# Questions on an antibody Fv against an XRE family transcriptional regulator

The target is an XRE family transcriptional regulator from Oceanospirillales.

Target, whose residues carry no prefix below: MGQLDTTRRSHVYELLKENAIGPEELAYCLGKEPKVMNAMLRQGSHLHISDDLARQIEQAFSKPAYWLDGELDSHDEPGSVTQH

Starting antibody Fv, heavy chain (H:) and light chain (L:), each numbered sequentially: VH: EVQLQQSGPELVQPGASVKISCKTSGYSFTNYGIHWVKQSHGKSLEWIGGIIPVIDYTSYKQSFKDKATLTVDKSSSTAYMELNSLTSEDSAVYYCATGSGEYWGQGTLVTVSA VL: DILLTQSPAILSVSPGERVSFSCRASQSVDNFLHWFQQRINGSPRLLIEYATTLASGIPSRFSGSGSGTDFTLTINSVESEDIADYYCQQIVSSTKTFGSGTKLEIK

This is the structural model for those sequences.
């Protein structure tokens, strides 16, 4: 599992926390299959969060473009304080 | 600091309706979901439903679909739950909560008189 | 609905003892499970999020483990302030459910 997928999953977890929802509700909000979303987000997943999906999540929840990727880099990364 | 302030206790007759408010402060209301939880005396917590203001999404536990109606007023940062057709089985403390449950209201006691 | 079964219903331990709370799900919830504490006359308080992550402000004597269907909340050394009811909650499904609860008593 690449670093991008780890970063994206971590930010999705923060999104779930903020909105009091789980992966099934996230899937419904995006018109995606719940089982696929679940498999993608569970701890230890080997599945990628694609660029298209990342942009869809950000747009649906009014986050800035690339918010899931950490490319708006600052010391204030969502959900954790990490370097870079 | 985040605060969820619920409306006060309700004593109502069977068949009536009640609307509980949950006024929030200390965070951006539209960026966070709100959910509601029932707790009958001496019993476990029971999730009723939730609402996500930013995407206008509402969901309910099936058993509450015809009992509860969740709404929000974004201009006042207030969430509401209306319970209709009340029976004694609806007597409980009702909580609002935000996020994964990091912040909870103080609870609203609803008592449906026999 | 996903049923969460907590056992035992009551735990009675002495101060300083290690205690573990069990939560079993009727189907896999992966790591999408939270633990809450509720003291008498209090609102629920988040202890553990996503099965294993300690929530902000929660003492390090609390920990969570498990995934799938079997989950454990552990208090390493019980203190008198830990007298409370403890609940698990799954959030994998759009219909969230709570467990039946375990009451912790201090003897």
């Amino acid at each position: 599992m690449g670093q991008l997928d780890t970063t994206r999953r971590s930010h999705v977890y923060e999104l779930l926390k903020e909105n009091a929802i789980g992966p099934e509700e996230l899937a419904y909000c995006l018109g995606k299959e719940p089982k696929v979303m679940n498999a993608m987000l569970r701890q230890g997943s080997h599945l990628h969060i694609s660029d298209d999906l990342a942009r869809q999540i950000e747009q649906a929840f009014s986050k800035p473009a690339y918010w899931l990727d950490g490319e708006l880099d600052s010391h204030d990364e969502p959900g954790s304080v990490t370097q870079h | 600091e985040v605060q969820l302030q619920q409306s006060g206790p309700e004593l109502v007759q069977p068949g009536a309706s009640v609307k509980i408010s949950c006024k929030t402060s200390g965070y951006s209301f539209t960026n966070y979901g709100i959910h509601w939880v029932k707790q009958s005396h001496g019993k476990s917590l029971e999730w009723i439903g939730g609402i996500i203001p930013v995407i206008d999404y509402t969901s309910y536990k099936q058993s509450f679909k015809d009992k509860a109606t969740l709404t929000v007023d974004k201009s006042s940062s207030t969430a509401y739950m209306e319970l209709n057709s009340l029976t004694s089985e609806d007597s409980a403390v009702y909580y609002c909560a935000t996020g994964s449950g990091e912040y909870w209201g103080q609870g609203t006691l609803v008592t449906v008189s026999a | 609905d996903i049923l969460l079964t907590q056992s035992p219903a009551i735990l009675s331990v002495s101060p300083g003892e290690r205690v573990s709370f069990s939560c079993r799900a009727s189907q896999s919830v992966d790591n999408f499970l939270h633990w809450f504490q509720q003291r008498i006359n209090g609102s629920p308080r988040l202890l553990i999020e996503y099965a294993t992550t300690l929530a902000s402000g929660i003492p390090s004597r609390f920990s969570g483990s498990g995934s799938g269907t079997d989950f454990t909340l552990t208090i390493n050394s019980v203190e008198s302030e830990d007298i409370a009811d403890y609940y698990c909650q799954q959030i994998v499904s759009s219909t969230k459910t709570f467990g039946s609860g375990t009451k912790l008593e201090i003897k």

Every structure and every verdict on binding here comes from a structure prediction model; no assay has measured any of it.

## 1. H:Tyr32Arg

Problem: The starting design is the first reference. H:Tyr32 sits in CDR-H1, packed against the target's Glu18. Is the H:Tyr32Arg variant worth synthesizing if the goal is tighter predicted binding?

Solution: Yes, likely worth it; binding is predicted to improve, and the edit joins the reference. Oddly, Arg32 only grazes Glu18 and Asn19 in this model. Around it, the backbone of H:Gly33 and the side chain of H:His35 gain hydrogen bonds to Asn19, and H:Tyr57 gains one to Glu25, while H:Ser59 loses its own to Glu25. A plausible reason is charge: a positive side chain suits the neighborhood of an acidic Glu18 better than a neutral ring.

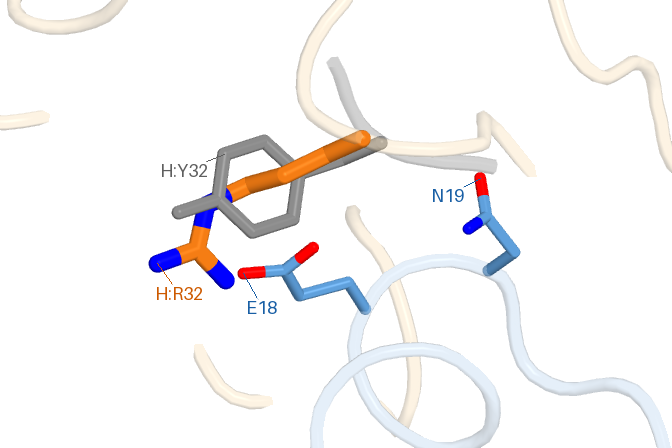
H:Tyr32Arg beside target residues Glu18 and Asn19, with the old side chain in gray, the new one in orange and the target in blue. In every panel, a dashed line is a polar contact in that particular model; only those that persist from model to model count as bonds in the text.

## 2. L:Phe32Ile

Problem: L:Phe32, in CDR-L1, packs on the target's Tyr13, Leu16 and Pro23. In what direction, if any, does L:Phe32Ile move predicted binding?

Solution: No clear direction; predicted binding stays about where it is, and the reference keeps Phe32. Ile32 makes only light contact with Tyr13 and Pro23. Elsewhere H:Glu102 loses its salt bridge with Lys17 and L:Asp30 loses its contacts with Arg42 and Gln43, while H:Ser59 regains a hydrogen bond to Glu25. So much lost contact would suggest a penalty, and the contacts don't explain why none is predicted.

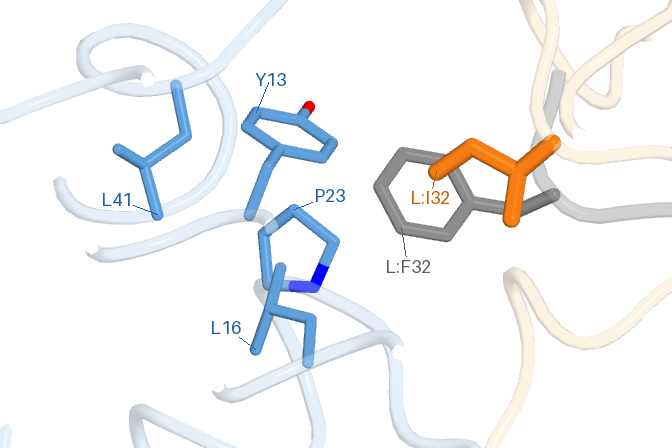
L:Phe32Ile beside target residues Tyr13, Leu16, Pro23 and Leu41.

## 3. L:Phe32Leu/L:Tyr50Pro

Problem: This design changes L:Phe32 again, now to leucine, and also L:Tyr50 in CDR-L2, whose side chain hydrogen-bonds to the backbone of the target's Tyr13 and Lys17 and packs on both. Choose one label: beneficial, detrimental or neutral.

Solution: Detrimental, and by a wide margin in the prediction; neither edit is kept. Leu32 touches Pro23 only lightly, and Pro50 has no lasting contact at all. H:Tyr57 loses its hydrogen bond to Glu25, and H:Ser100 and H:Glu102 lose polar contacts with Lys17. Proline has neither the hydroxyl nor the aromatic ring of tyrosine, which may account for part of the loss, but the two edits can't be separated here.

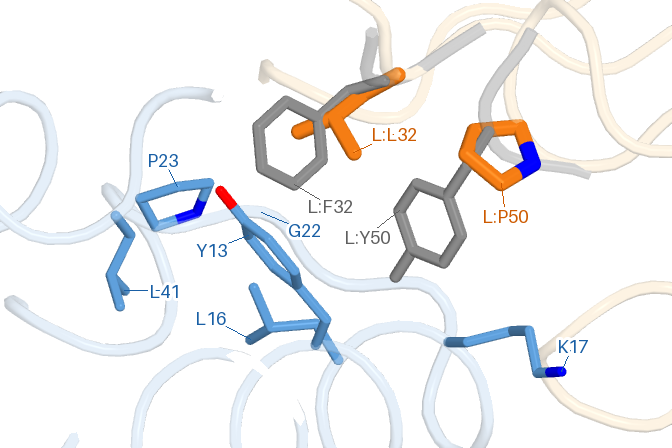
L:Phe32Leu and L:Tyr50Pro beside target residues Tyr13, Leu16, Lys17, Gly22, Pro23 and Leu41.

## 4. L:Ile91Thr/L:Val92Tyr

Problem: Both residues are in CDR-L3. L:Ile91 packs on the target's Ala20 and pairs backbone to backbone with Gly22; L:Val92 merely brushes Gly22. Is this double variant worth synthesizing, if a stronger predicted interaction is the aim?

Solution: Yes, it looks worthwhile; predicted binding improves, and both edits enter the reference. Thr91 keeps the contacts of Ile91. Tyr92 does something new, packing on Pro23 and hydrogen-bonding to Asn38, and L:Phe32 now also packs on Gly22. Tyrosine's larger, aromatic side chain with its polar hydroxyl probably helps, though the edits arrive together and Thr91 may contribute.

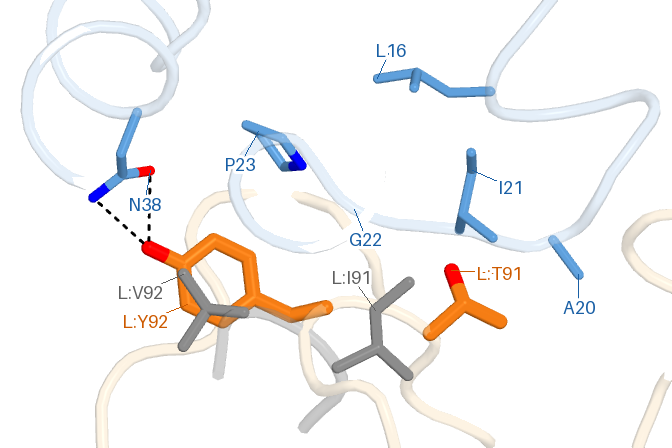
L:Ile91Thr and L:Val92Tyr beside target residues Leu16, Ala20, Ile21, Gly22, Pro23 and Asn38.

## 5. H:Asn31Lys

Problem: H:Asn31, in CDR-H1 next to Arg32, lightly touches the target's Glu18 and Lys63. Which way, if any, does H:Asn31Lys push predicted binding?

Solution: Neither way; binding is predicted to be about the same, and Asn31 stays. Lys31 does pack on Glu18. H:Ser59 gains a hydrogen bond to Glu25, and H:Tyr57 no longer packs on Tyr28. One possible reading is that attraction to Glu18 is offset by repulsion from the nearby Lys63.

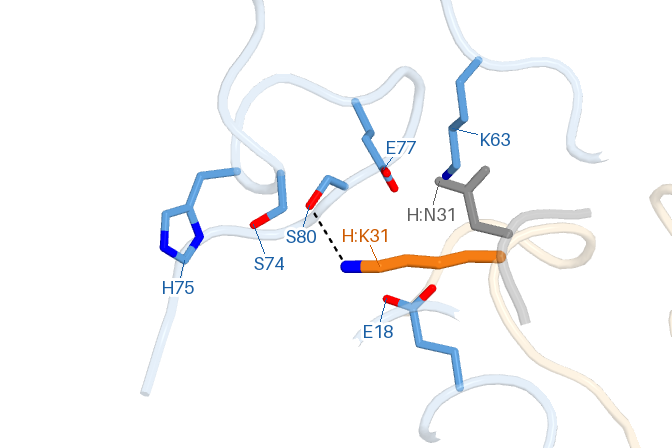
H:Asn31Lys beside target residues Glu18, Lys63, Ser74, His75, Glu77 and Ser80.

## 6. H:Thr30Lys/H:Arg32Leu

Problem: Two more CDR-H1 positions change. H:Thr30 has no steady contact with the target, while H:Arg32 now forms a salt bridge with the target's Glu77. Beneficial, detrimental or neutral?

Solution: Detrimental; the predicted loss is large, and the reference is unchanged. Lys30 touches the target no more than Thr30 did. Leu32 gives up the salt bridge and only skims Glu18 and Asn19. Further off, H:Tyr57 loses its hydrogen bond to Glu25 and H:Glu102 its salt bridge with Lys17. Leucine carries no charge to answer the target's acids, a likely part of the problem, though this pair alone can't assign the blame.

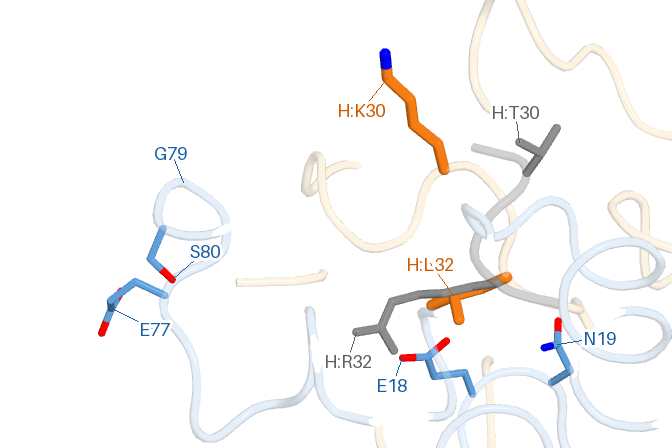
H:Thr30Lys and H:Arg32Leu beside target residues Glu18, Asn19, Glu77, Gly79 and Ser80.

## 7. L:Phe32Trp

Problem: L:Phe32 packs on the target's Tyr13, Leu16, Gly22 and Pro23. Tryptophan is also aromatic, but larger. If better predicted binding is the goal, is L:Phe32Trp worth making?

Solution: No, it is predicted to bind far worse, and Phe32 remains. Yet Trp32 packs on the same four residues. L:Tyr92 and L:Ser94 even gain contacts, with Asn38 and Glu24, while L:Asp30 loses its contacts with Arg42 and Gln43. The listed contacts don't account for so large a drop. Excess bulk in a confined spot is a reasonable guess, and no more than that.

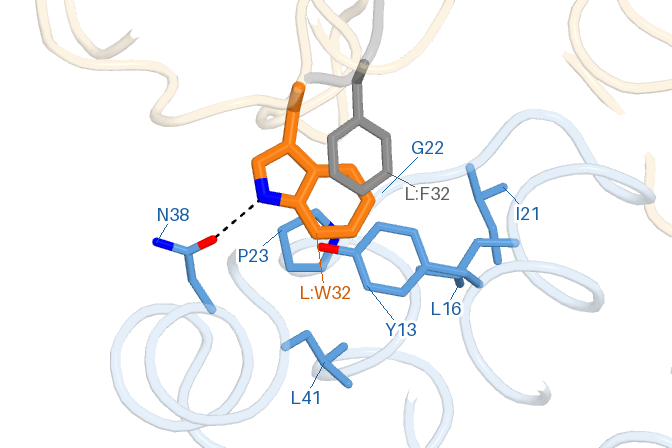
L:Phe32Trp beside target residues Tyr13, Leu16, Ile21, Gly22, Pro23, Asn38 and Leu41.

## 8. H:Glu102Met/L:Asp30Trp

Problem: H:Glu102, in CDR-H3, holds a salt bridge with the target's Lys17. L:Asp30, in CDR-L1, packs on Arg42 and Gln43 and hydrogen-bonds to the backbone of Gln43. In what direction does changing both move predicted binding?

Solution: Upward, according to the model, and both edits are carried forward. Met102 has no steady contact, so the salt bridge is simply gone. Trp30 spreads over Pro23, Asn38, Leu41 and Arg42. There are other costs: L:Tyr92 loses its hydrogen bond to Asn38, and L:Thr91 its backbone pairing with Gly22. The contacts don't settle why the balance is favorable, or which edit deserves the credit.

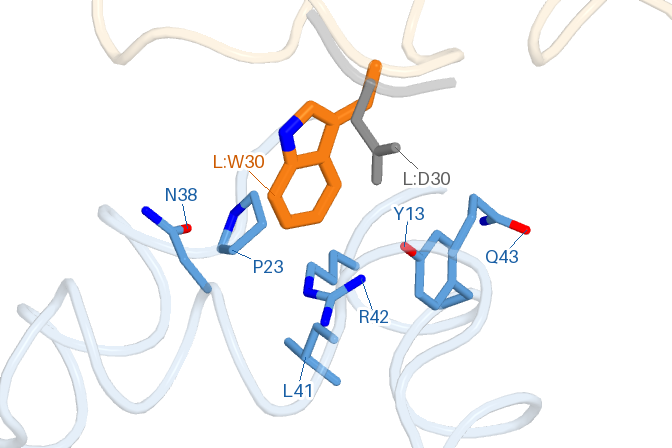
L:Asp30Trp beside target residues Tyr13, Pro23, Asn38, Leu41, Arg42 and Gln43.

## 9. L:Tyr92Arg/L:Ser93Asn

Problem: In CDR-L3, L:Tyr92 packs on the target's Pro23, and L:Ser93 just touches Glu25. Which label fits this double edit: beneficial, detrimental or neutral?

Solution: Neutral; no real change in binding is predicted, and the reference stands. Arg92 still packs on Pro23 and adds a salt bridge with Glu24 and a hydrogen bond to Asn38. Asn93 touches Glu25 as lightly as serine did. The extra polar contacts bring no predicted gain, perhaps because charged groups pay a price in lost water when they pair.

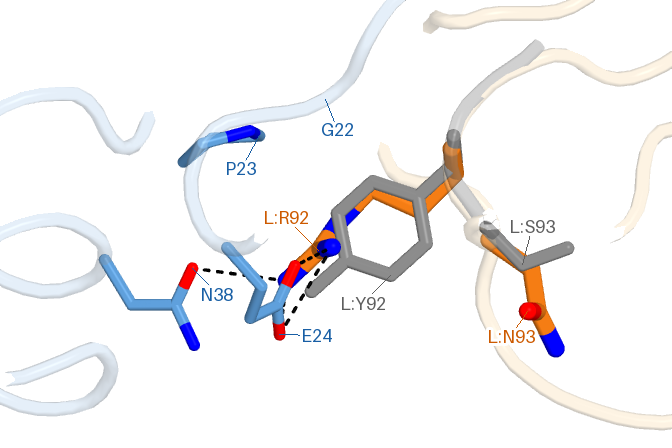
L:Tyr92Arg and L:Ser93Asn beside target residues Gly22, Pro23, Glu24 and Asn38.

## 10. L:Trp30Asp

Problem: This design puts aspartate back at position 30 of CDR-L1 while keeping H:Met102. Trp30 covers the target's Pro23, Asn38, Leu41 and Arg42. Is the variant worth synthesizing in the hope of a predicted gain in binding?

Solution: Probably not; predicted binding looks unchanged, and the reference keeps Trp30. Asp30 recovers its packing on Arg42 and Gln43 and its hydrogen bond to the backbone of Gln43. L:Asn31 again packs on Gln43, and L:Tyr92 again hydrogen-bonds to Asn38. One set of contacts seems to substitute for the other. It also follows that Trp30 is not clearly the source of the gain in design 8, which makes H:Met102 a candidate, though an unproven one.

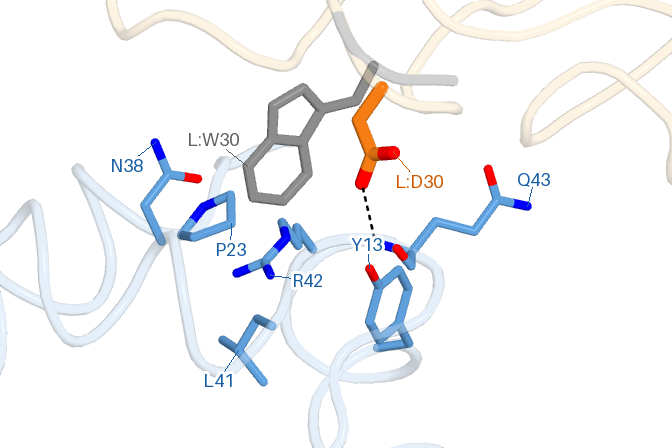
L:Trp30Asp beside target residues Tyr13, Pro23, Asn38, Leu41, Arg42 and Gln43.

## 11. H:Ile55Trp/L:Trp30Tyr

Problem: H:Ile55, in CDR-H2, packs on the target's Cys29 and Phe61. It becomes tryptophan while L:Trp30 becomes tyrosine. Where does predicted binding go, if anywhere?

Solution: Downward, and steeply, in the prediction; neither edit is adopted. Trp55 itself gains contact, reaching Ile21, Glu25, Cys29 and Phe61 and hydrogen-bonding to the backbone of Ala60. But H:Tyr57 loses its hydrogen bond to Glu25 and its packing on Glu25 and Tyr28, and Tyr30 keeps only Asn38. Perhaps the bulky Trp55 crowds out Tyr57; the pairing leaves that unproven.

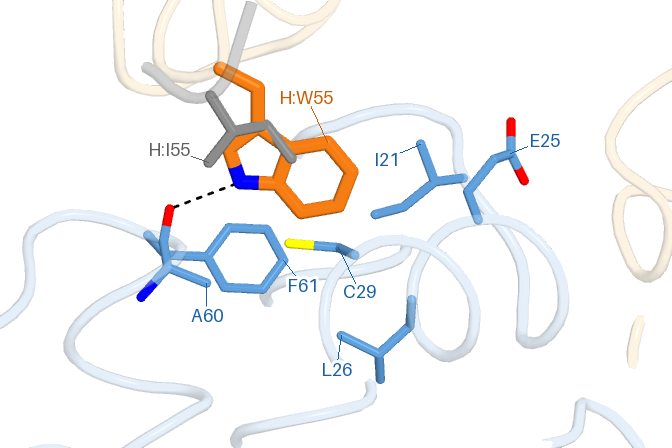
H:Ile55Trp beside target residues Ile21, Glu25, Leu26, Cys29, Ala60 and Phe61.

## 12. H:Phe29Ser/H:Tyr57Arg

Problem: H:Phe29, in CDR-H1, has no steady contact with the target. H:Tyr57, in CDR-H2, hydrogen-bonds to Glu25 and packs on Glu25, Tyr28 and Cys29. Choose a label for changing both: beneficial, detrimental or neutral.

Solution: Detrimental; binding is predicted to be worse, and the reference is retained. Arg57 forms a salt bridge with Glu25 but loses Tyr28 and Cys29. H:Gly33 loses its backbone pairing with Glu18, and H:Ile52 and H:Ile55 lose some packing. Arginine supplies charge but no aromatic ring, which may be why the swap falls short. Ser29 could matter too, even without touching the target.

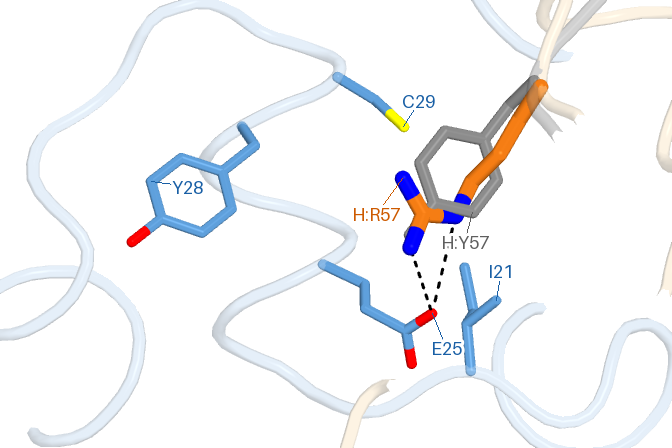
H:Tyr57Arg beside target residues Ile21, Glu25, Tyr28 and Cys29.

## 13. H:Asn31Asp/L:Tyr50Lys

Problem: H:Asn31 grazes the target's Glu18, Lys63 and Asp76. L:Tyr50 packs on Lys17 and hydrogen-bonds to its backbone. Is the double variant a good candidate for synthesis, if the aim is to raise predicted binding?

Solution: Probably not; no clear change is predicted, and both original residues stay. Asp31 remains a light contact, with Glu18 and Lys63. Lys50 gives up Lys17 but forms a salt bridge with Glu14, and L:Trp30 now packs on Tyr13 as well. The new charge pair may roughly repay what tyrosine provided.

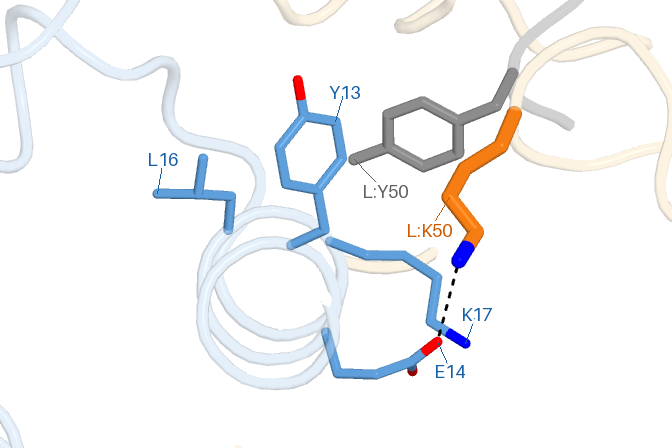
L:Tyr50Lys beside target residues Tyr13, Glu14, Leu16 and Lys17.

## 14. H:Arg32Leu/L:Trp30Asp

Problem: H:Arg32 now forms a salt bridge with the target's Glu18. It becomes leucine, while L:Trp30 becomes aspartate as in design 10. In what direction does predicted binding move?

Solution: Downward; the predicted loss is plain, and the reference holds. Leu32 packs on Glu18 without the salt bridge, and H:Ser100 no longer packs on Lys17. The light chain actually gains contacts with Gly22, Asn38 and Gln43. Since L:Trp30Asp alone is predicted to be neutral against this same reference, suspicion falls on the leucine, which can't offer Glu18 an opposite charge.

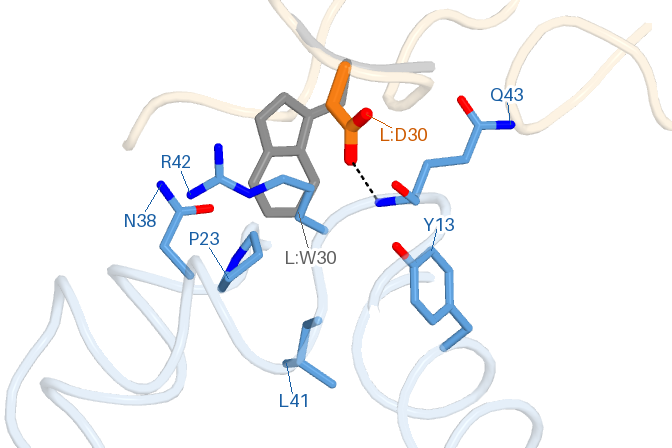
L:Trp30Asp beside target residues Tyr13, Pro23, Asn38, Leu41, Arg42 and Gln43.

## 15. H:Gly99Ser/L:Lys96Pro

Problem: H:Gly99, in CDR-H3, lies lightly against the target's Lys17, Glu18, Asn19 and Ala20. L:Lys96, in CDR-L3, forms a salt bridge with Glu25 and hydrogen-bonds to the backbone of Ala20. Beneficial, detrimental or neutral?

Solution: Detrimental, with a large predicted loss; neither edit is kept. The model no longer settles on a trustworthy placement of the antibody, so there are no new contacts to interpret. Proline can't replace lysine's charge opposite Glu25, a likely contributor, but the share owed to Ser99 is unknown.

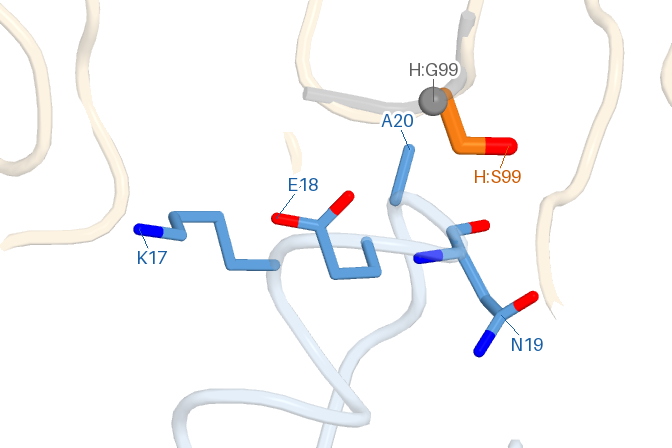
H:Gly99Ser, laid onto the earlier design's pose, beside target residues Lys17, Glu18, Asn19 and Ala20.

## 16. H:Tyr57Phe/H:Ser100Phe

Problem: H:Tyr57 keeps its ring but loses its hydroxyl. H:Ser100, in CDR-H3, packs on the target's Lys17 and pairs with its backbone; it becomes phenylalanine. Should this variant be made in search of stronger predicted binding?

Solution: No, it is predicted to bind worse, and the reference is unchanged. Phe57 still packs on Tyr28 and Cys29 but loses both its hydrogen bond to Glu25 and its packing there. Phe100 keeps the Lys17 contacts and adds Ala20, whereas H:His35 and L:Thr91 lose Ala20. The missing hydroxyl is a sensible suspect, with Phe100 not ruled out.

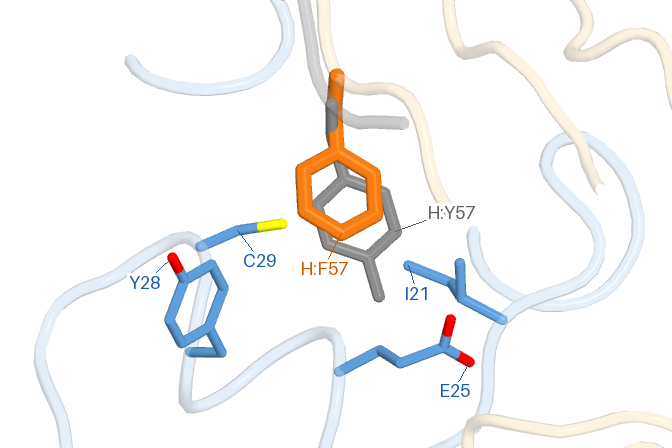
H:Tyr57Phe beside target residues Ile21, Glu25, Tyr28 and Cys29.

## The design that stands

The best design overall is the one from design 8. It carries H:Tyr32Arg, H:Glu102Met, L:Asp30Trp, L:Ile91Thr and L:Val92Tyr, and is predicted to bind far better than the start.

Final antibody Fv: VH: EVQLQQSGPELVQPGASVKISCKTSGYSFTNRGIHWVKQSHGKSLEWIGGIIPVIDYTSYKQSFKDKATLTVDKSSSTAYMELNSLTSEDSAVYYCATGSGMYWGQGTLVTVSA VL: DILLTQSPAILSVSPGERVSFSCRASQSVWNFLHWFQQRINGSPRLLIEYATTLASGIPSRFSGSGSGTDFTLTINSVESEDIADYYCQQTYSSTKTFGSGTKLEIK

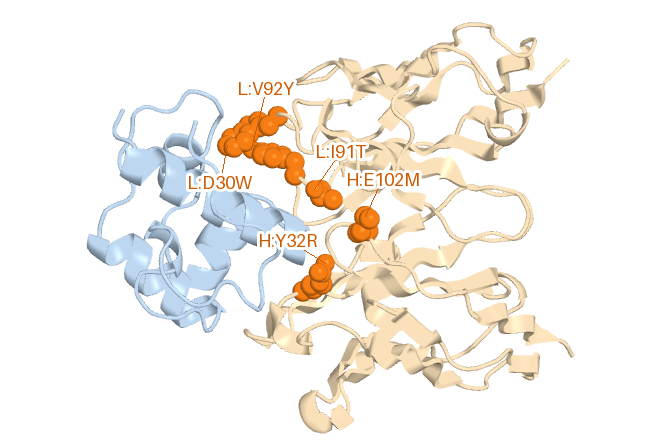
The whole final complex, with the target in pale blue, the binder in pale orange and the side chains that differ from the start as orange spheres.

## What this target wants from a binder

The predictions favor a positive side chain at H:32, near the target's acidic Glu18: arginine beats tyrosine on its own, and both designs with leucine there lose, though each carries a second edit. They favor tyrosine at H:57, where ring and hydroxyl together serve Glu25, Tyr28 and Cys29; arginine and phenylalanine each appear in a weaker design, though never alone. At H:55, a compact hydrophobic residue facing Cys29 and Phe61 looks safer than tryptophan, again with the doubt of a paired edit.

On the light chain, position 32 faces Tyr13, Leu16 and Pro23. Phenylalanine suits it, isoleucine is tolerated, and tryptophan is the clearest thing to avoid. Position 92 accepts tyrosine or arginine beside Pro23, and position 30 accepts tryptophan or aspartate. At position 50, tyrosine or lysine seems workable, while proline appears only in a much weaker design. Keeping L:Lys96 opposite Glu25, and H:Gly99, is the cautious choice, since changing both together is predicted to cost a great deal.

Two cautions remain. The salt bridge from H:Glu102 to Lys17 appears dispensable, so a visible contact isn't always a valuable one. And H:31 looks insensitive: lysine alone, or aspartate alongside another edit, changes little in the predictions.